The target was a HicA family toxin of a type II toxin-antitoxin system, from Pleosporales. Its site joined a helical face, with both hydrophobic and acidic side chains, to neighbouring strands and a loop bearing basic ones. The binder was a nanobody.

Target sequence: MKVNKRSYGTLRAMFPNTPEERRKEVDWDVFVAALGEAGFAARSGGGSMVSFKERAGTGTIIFHKPHPTPKIDPIMLQSMGKRMNKWFRWHRGVFAVVEKGDLD

Starting nanobody: QVQLVESGGGSVQAGGSLRLSCAASGQISDFQQLGWFRQAPGKEREGVAALDLFLGKTYYADSVKGRFTVSLDNAKNTVYLQMNSLKPEDTALYYCAADEWWTPYLLRPESYAYWGQGTQVTVSA

Predicted starting complex, target first:
Amino acid sequence: MKVNKRSYGTLRAMFPNTPEERRKEVDWDVFVAALGEAGFAARSGGGSMVSFKERAGTGTIIFHKPHPTPKIDPIMLQSMGKRMNKWFRWHRGVFAVVEKGDLD
Amino acid sequence: QVQLVESGGGSVQAGGSLRLSCAASGQISDFQQLGWFRQAPGKEREGVAALDLFLGKTYYADSVKGRFTVSLDNAKNTVYLQMNSLKPEDTALYYCAADEWWTPYLLRPESYAYWGQGTQVTVSA
């Protein structure tokens, strides 16, 4: 999956390899944009529930927007990573940064 | 099934104003994003303005920023595009678009499933 540099850093922190990545906190809006870059459209279901749908498939997953502060702590981010691995086979190696030659 | 109907197009002299309306069947609050697009003859359809109802933001193409304003009237189930200081290069067929799903690319036509038929705007010198 080809994503911009900001989304690449966010998505790889779901599958951390370094102490810095294991401590990474991510704003909710940044996480949602990163999933959008990775091909998931979003819809609010009311309250904190947000549905994410594959644009090129039929899979869906629900994540909750954190409260009171809309920040995803590192434990939550890694838990989201495990769910994306289980249902969508995501792992650290599926992401790549969009290069100039990838602008089609 | 969602239907979008544009109105308010017409002919105006450069420097004039027009307000476009887009009426939606069903509740407009069910959409996560709403957009205005335009297409001039021989050109690709381009994003003009968008309402991000998921994140609560508005977006504008650089070519219209400061001149055009997108707004929503929930009670009338209608989206508006106020177009001020119109130029001949604004001449195009204007489309309203909507989607029940949000993506980060609100000014891209590919992000929208529902489209109106379009309303013509013609700006003469």
């Amino acid at each position: 999956m080809k994503v911009n540099k900001r989304s690449y850093g966010t998505l790889r922190a779901m599958f951390p390899n370094t102490p810095e990545e294991r401590r990474k906190e991510v704003d909710w809006d940044v996480f949602v944009a990163a999933l959008g870059e990775a091909g998931f459209a979003a819809r609010s279901g009311g309250g904190s529930m947000v549905s994410f749908k594959e644009r090129a498939g039929t899979g869906t997953i629900i994540f909750h927007k954190p409260h009171p502060t809309p920040k995803i702590d590192p434990i939550m981010l890694q838990s989201m990573g495990k769910r994306m691995n289980k249902w969508f086979r995501w792992h650290r190696g599926v992401f790549a940064v969009v290069e100039k030659g990838d602008l089609d | 099934q969602v239907q979008l109907v544009e109105s308010g197009g017409g002919s105006v002299q450069a420097g004039g104003s027009l307000r476009l309306s887009c009426a939606a069947s069903g509740q407009i609050s069910d959409f996560q994003q709403l957009g205005w697009f335009r297409q001039a003859p021989g050109k690709e359809r381009e994003g003009v303005a968008a309402l991000d109802l998921f994140l609560g933001k508005t977006y504008y193409a650089d070519s219209v920023k400061g001149r055009f304003t997108v707004s929503l009237d929930n009670a009338k189930n209608t989206v508006y595009l106020q177009m001020n200081s119109l130029k001949p290069e604004d001449t195009a067929l204007y489309y309203c678009a909507a989607d029940e799903w949000w993506t980060p690319y609100l000014l891209r036509p590919e992000s929208y499933a529902y489209w109106g038929q379009g309303t013509q705007v013609t700006v003469s010198a």

All structures were computed, and whether a swap helped or hurt binding was likewise a prediction that no experiment checked. Residues are numbered sequentially along each chain, without an antibody numbering scheme.

In the starting model, CDR3 supplied most of the interface. Its Trp101 lay across target Ala41, Ala42, Arg43, Ser51 and Lys53, while its Trp102 rested on target Val32, Ala33 and Ala42 and formed a backbone-to-backbone hydrogen bond with Ala42. CDR2 contributed Phe54, and Gln32 of CDR1 leaned on target Arg43 and hydrogen-bonded to the backbone of Ser44. This design was the first reference, meaning the best design so far, from which each variant was made and against which it was judged.

## Variant 1: F54Y/Y105R

F54Y/Y105R was predicted to be tolerated, with no clear gain, so the reference stayed. Binder Phe54 had sat against target Val32, Ala42 and Val50. Tyrosine kept Val32 and Val50, traded Ala42 for Ser44 and hydrogen-bonded to Trp28. In CDR3, Tyr105 had only grazed target Glu37, whereas arginine formed a salt bridge with it and lay against target Leu103. The contacts did not explain why these additions brought no benefit.

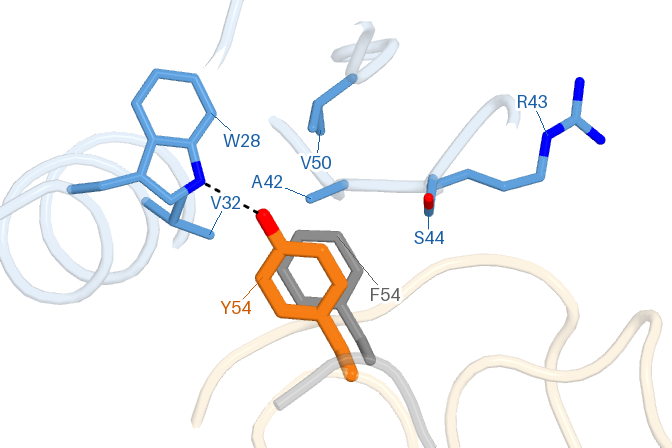
F54Y, with the old side chain in gray, the new one in orange and target residues, including Trp28, Val32 and Val50, in blue. The close-ups each come from a single predicted structure, whose polar contacts are dashed; the text goes by what most predictions agree on, which may be fewer bonds.

## Variant 2: F54N/W102F

F54N/W102F came out far behind in the prediction. Both original rings had covered target Val32 and Ala42, and the variant could not be placed reliably. A small polar residue and a smaller ring probably left this hydrophobic patch poorly covered, though their effects could not be separated.

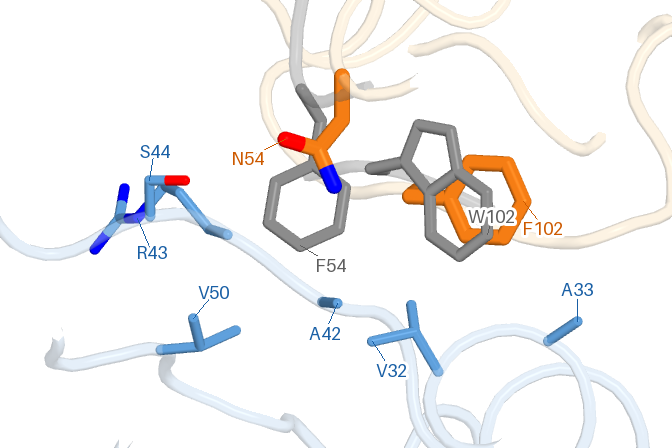
W102F and F54N beside target Val32, Ala33, Ala42 and Val50.

## Variant 3: L55P/T103D/Y105N

The prediction found L55P/T103D/Y105N severely damaging. Binder Thr103 had rested on target Arg55, while binder Leu55 and Tyr105 had brushed target Asp29 and Glu37, respectively. No dependable binding geometry emerged. Aspartate might have been expected to suit a nearby arginine, but any such effect was confounded by the other swaps, including a proline that could have distorted CDR2.

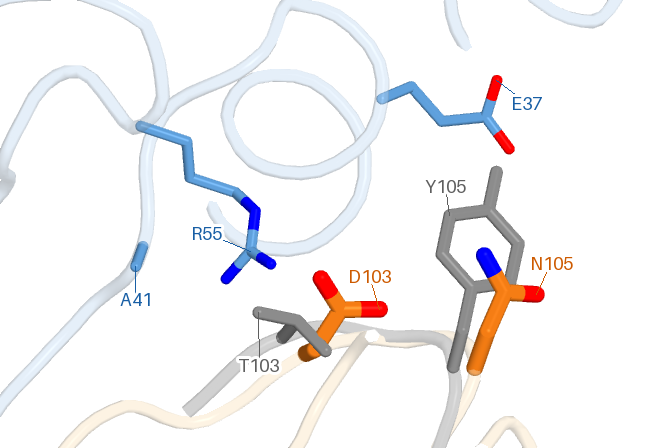
T103D and Y105N laid onto the earlier design's pose, with target Glu37, Ala41 and Arg55.

## Variant 4: L55D/E100D

With L55D/E100D, the design fell far behind in the prediction. Binder Leu55 and Glu100 had made only glancing contact with target Asp29 and Arg43, respectively, and the variant's placement was uncertain. A new carboxylate near Asp29 may have been repelled, and shortening residue 100 may have disturbed CDR3.

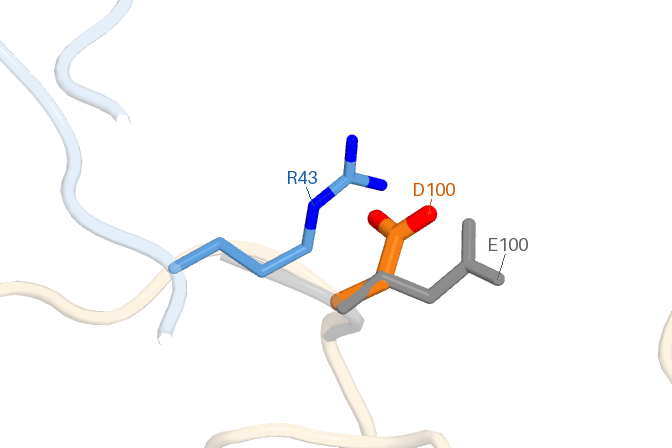
E100D superimposed on the earlier design's pose, near target Arg43.

## Variant 5: L55I/W102Y

L55I/W102Y was predicted to be strongly damaging. Binder Ile55 skimmed target Asp29 as leucine had. Binder Tyr102 kept target Val32, Ala42 and the backbone hydrogen bond but lost Ala33, while binder Tyr105 settled onto target Glu37. The broad indole of tryptophan probably covered the helix better than a phenol, although the isoleucine could also have contributed.

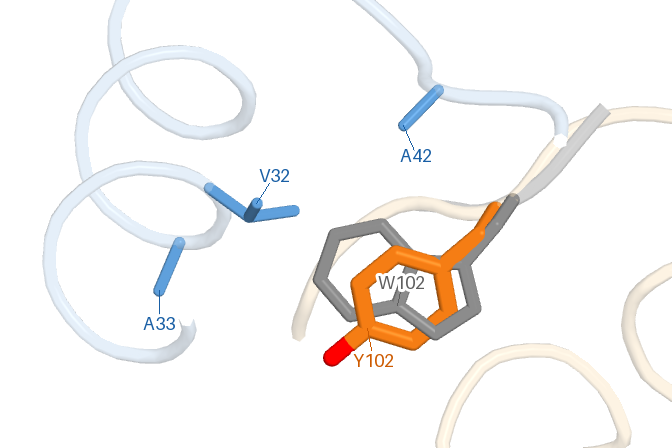
W102Y with target Val32, Ala33 and Ala42.

## Variant 6: W101S/Y105W

The pair W101S/Y105W trailed the reference by a wide margin in the prediction. Binder Trp101 had spanned the target's strands, including Arg43 and Lys53, whose long side chains offer good surfaces for an aromatic ring. The variant gave no trustworthy pose. Serine presumably left that surface bare, and a tryptophan at position 105, near target Glu37, did not compensate.

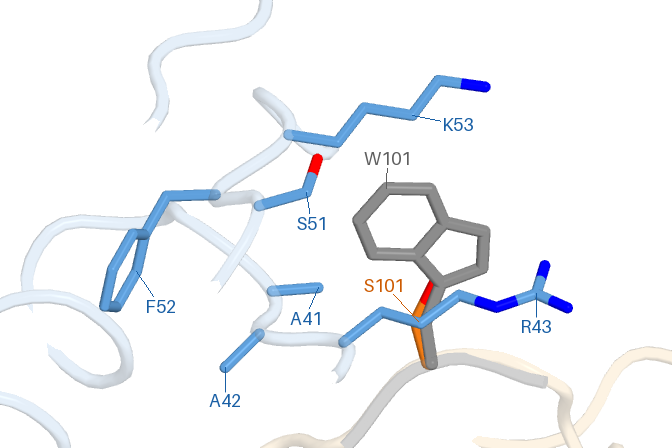
W101S with target Ala41, Ala42, Arg43, Ser51, Phe52 and Lys53.

## Variant 7: K57R/P104V

K57R/P104V came out ahead in the prediction, and both swaps entered the reference. In CDR2, Lys57 had lacked a steady partner, whereas arginine just reached target Asp29. In CDR3, Val104 sat on target Gly36 as proline had. Glycine leaves room on a helix for a compact hydrophobic neighbour, so valine may have fitted better, or arginine may have added attraction. Neither swap was tested alone.

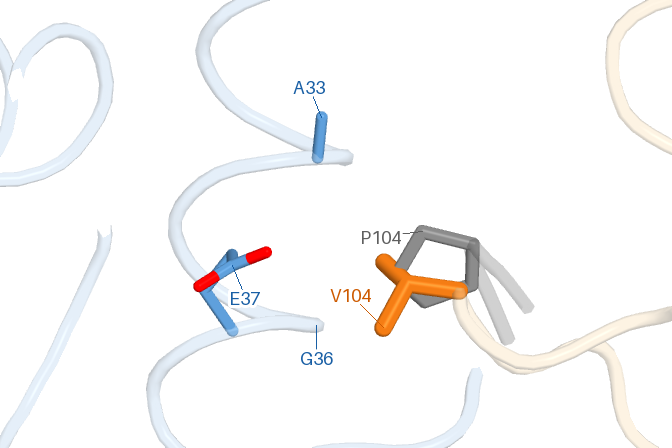
P104V next to target Ala33, Gly36 and Glu37.

## Variant 8: Q32E/F54L/T103R

Q32E/F54L/T103R was predicted to be highly damaging, and the new contacts could not be established. Binder Gln32 had hydrogen-bonded to the backbone of target Ser44, and glutamate lacks its amide donor. Leucine removed the ring lying on target Val32, Ala42 and Val50, while binder Arg103 brought positive charge near target Arg55. Any of these might have mattered.

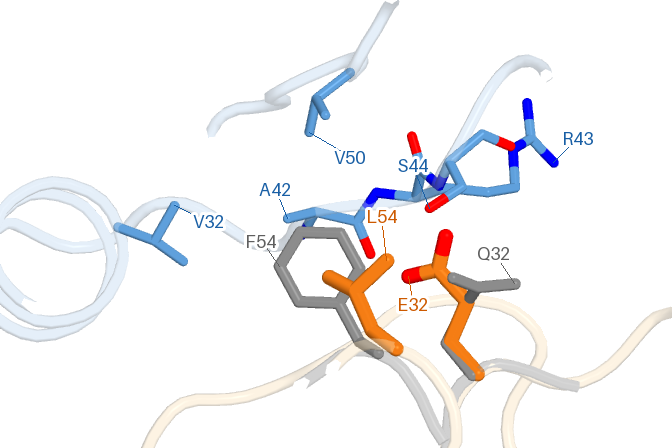
F54L and Q32E laid onto the earlier design's pose, with target Val32, Arg43, Ser44 and Val50.

## Variant 9: L55I/R57K/E100D

The prediction put L55I/R57K/E100D far behind. In the reference, binder Leu55 rested against target Asp29, with Arg57 touching it lightly, and binder Glu100 grazed target Arg43. Each swap was conservative, yet the complex could not be modelled with confidence. Since no charge changed, side-chain shape or reach probably mattered.

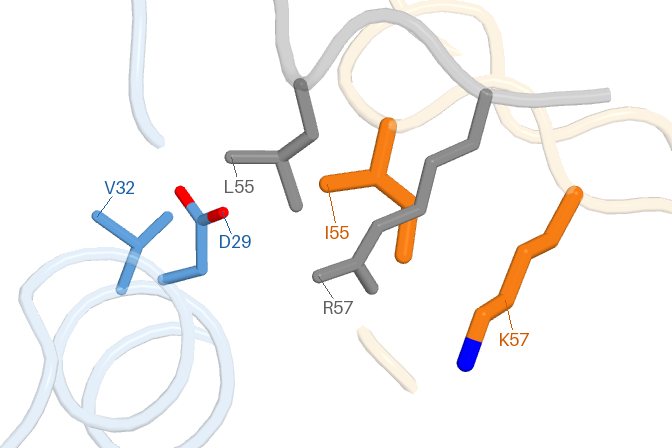
L55I and R57K near target Asp29 and Val32.

## Variant 10: F54W/L55G/Y105E

F54W/L55G/Y105E proved very damaging in the prediction, and no reliable arrangement was found. Tryptophan may have crowded the patch around target Val32 and Val50, glycine removed the side chain that had met target Asp29, and glutamate risked repulsion from target Glu37.

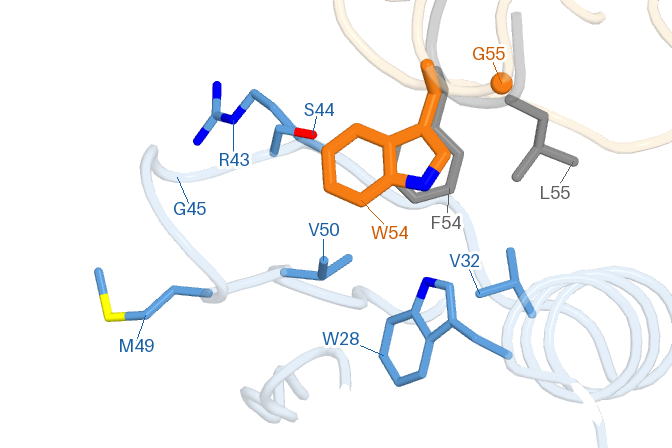
F54W and L55G overlaid on the earlier design's pose, with target Trp28, Val32, Ser44 and Val50.

## Variant 11: F54Q/V104H

The variant F54Q/V104H finished far behind in the prediction, its position on the target unresolved. Glutamine put a polar group where phenylalanine had covered target Val32, Ala42 and Val50. Histidine may also have been too bulky for valine's place over target Gly36.

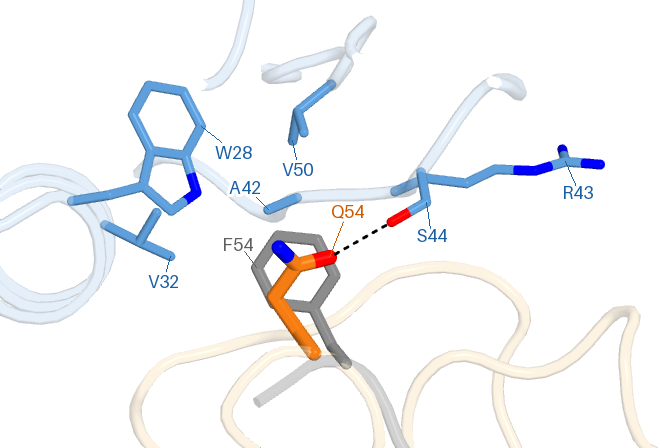
F54Q among target Trp28, Val32, Ala42 and Val50.

## Variant 12: T103H/Y105R/R108S

T103H/Y105R/R108S was predicted to be advantageous and became the reference. Binder His103 lay against target Ala41 and Arg55, which threonine had only skimmed in the preceding reference. Binder Arg105 replaced tyrosine's faint contacts with a salt bridge to target Glu37, and Ser108 gave up light contact with target Leu103 and Asp104. Closer packing and charge pairing plausibly helped, but Y105R had also appeared in the neutral first variant and could not take the credit alone.

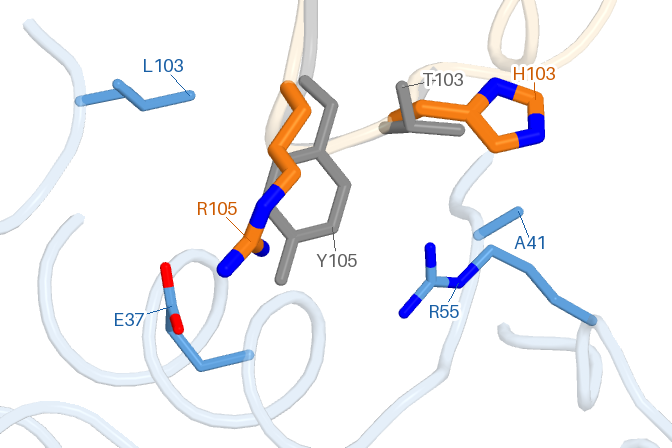
T103H and Y105R with target Glu37, Ala41, Arg55 and Leu103.

## Variant 13: R105G/L106V

R105G/L106V came out behind in the prediction. Glycine abolished the salt bridge to target Glu37, while binder residue 106 had no stable target contact before or after. The lost charge pair was the likeliest cause, although either swap could have altered the loop.

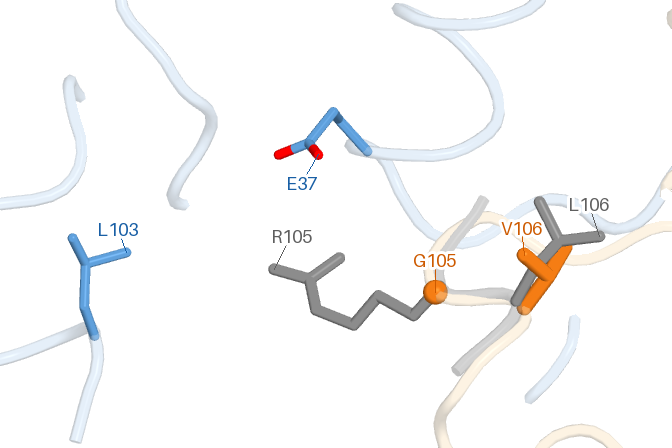
R105G and L106V with target Glu37 and Leu103.

## Variant 14: E100W/V104Y

E100W/V104Y was predicted to be severely damaging. Binder Trp100, like glutamate, hardly reached target Arg43. Binder Tyr104 kept target Gly36, added Ala33 and Glu37 and hydrogen-bonded to Asn4, but binder Arg105 lost its salt bridge to Glu37. The large ring may have displaced a more valuable interaction than those it created.

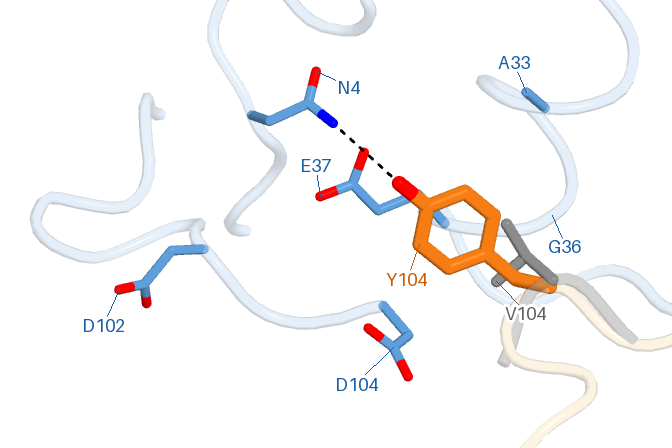
V104Y with target Asn4, Ala33, Gly36 and Glu37.

## Variant 15: F54L/L55F

The prediction placed F54L/L55F ahead, and both swaps were carried forward. Binder Leu54 met target Ser44 instead of Val32, Ala42 and Val50, while binder Phe55 covered target Val32 and Asp29, the latter only grazed by Leu55. Binder Arg57 also closed against Asp29, and binder Trp102 and Val104 against target Ala33. Moving the ring along by one position apparently seated the nanobody better on the helix. F54L had lacked this aromatic neighbour in variant 8, though the other swaps there prevented a clean comparison.

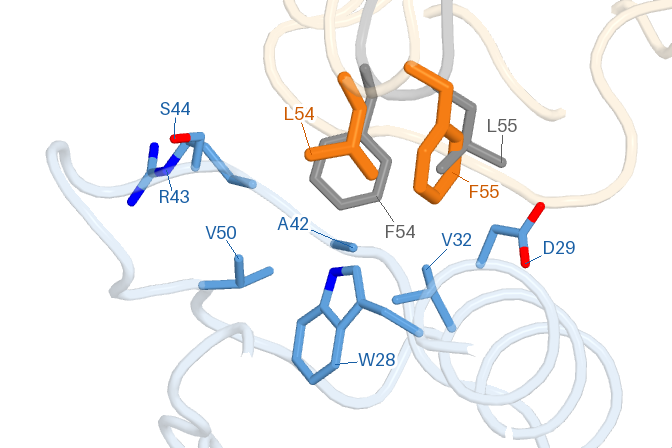
F54L and L55F with target Asp29, Val32, Ala42, Ser44 and Val50.

## Variant 16: L54M/V104R

L54M/V104R dropped far behind in the prediction. Binder Met54 extended from target Ser44 to Ala42 and Arg43. Binder Arg104 retained target Ala33 and Gly36 and formed a salt bridge with Glu37, but binder Arg57 lost its close fit against target Asp29. A second arginine near Glu37 may have crowded the site, though the contacts explained so large a loss only weakly.

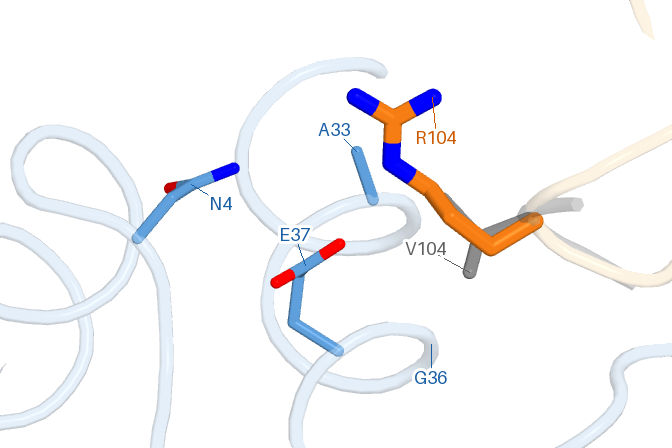
V104R with target Asn4, Ala33, Gly36 and Glu37.

## What the predictions favored

The best design was variant 15, which carried F54L/L55F/K57R/T103H/P104V/Y105R/R108S. It came out far ahead of the start in the prediction, with a confidently modelled interface.

Final nanobody: QVQLVESGGGSVQAGGSLRLSCAASGQISDFQQLGWFRQAPGKEREGVAALDLLFGRTYYADSVKGRFTVSLDNAKNTVYLQMNSLKPEDTALYYCAADEWWHVRLLSPESYAYWGQGTQVTVSA

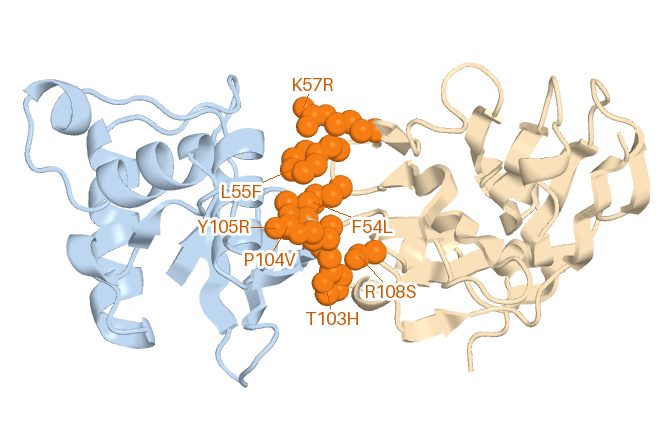
The whole final complex, with the target in pale blue, the binder in pale orange and side chains that differ from the start as orange spheres.

The predictions favored a binder built around Trp101 on the target's strands and Trp102 between strand and helix, supported by Gln32 hydrogen-bonding to the backbone of target Ser44. Around this core they favored binder Leu54 paired with an aromatic Phe55 over target Val32, binder His103 against target Ala41 and Arg55, and a compact hydrophobic Val104 over target Gly36. Binder arginines at 57 and 105 completed the interface with salt bridges to the helix's Asp29 and Glu37.

Because swaps came in groups, the warnings were inferences. On the binder, the predictions argued against shrinking either tryptophan, putting polar amides at 54, placing acidic side chains near the helix's carboxylates, and adding bulk at 104, even when that bulk made new contacts.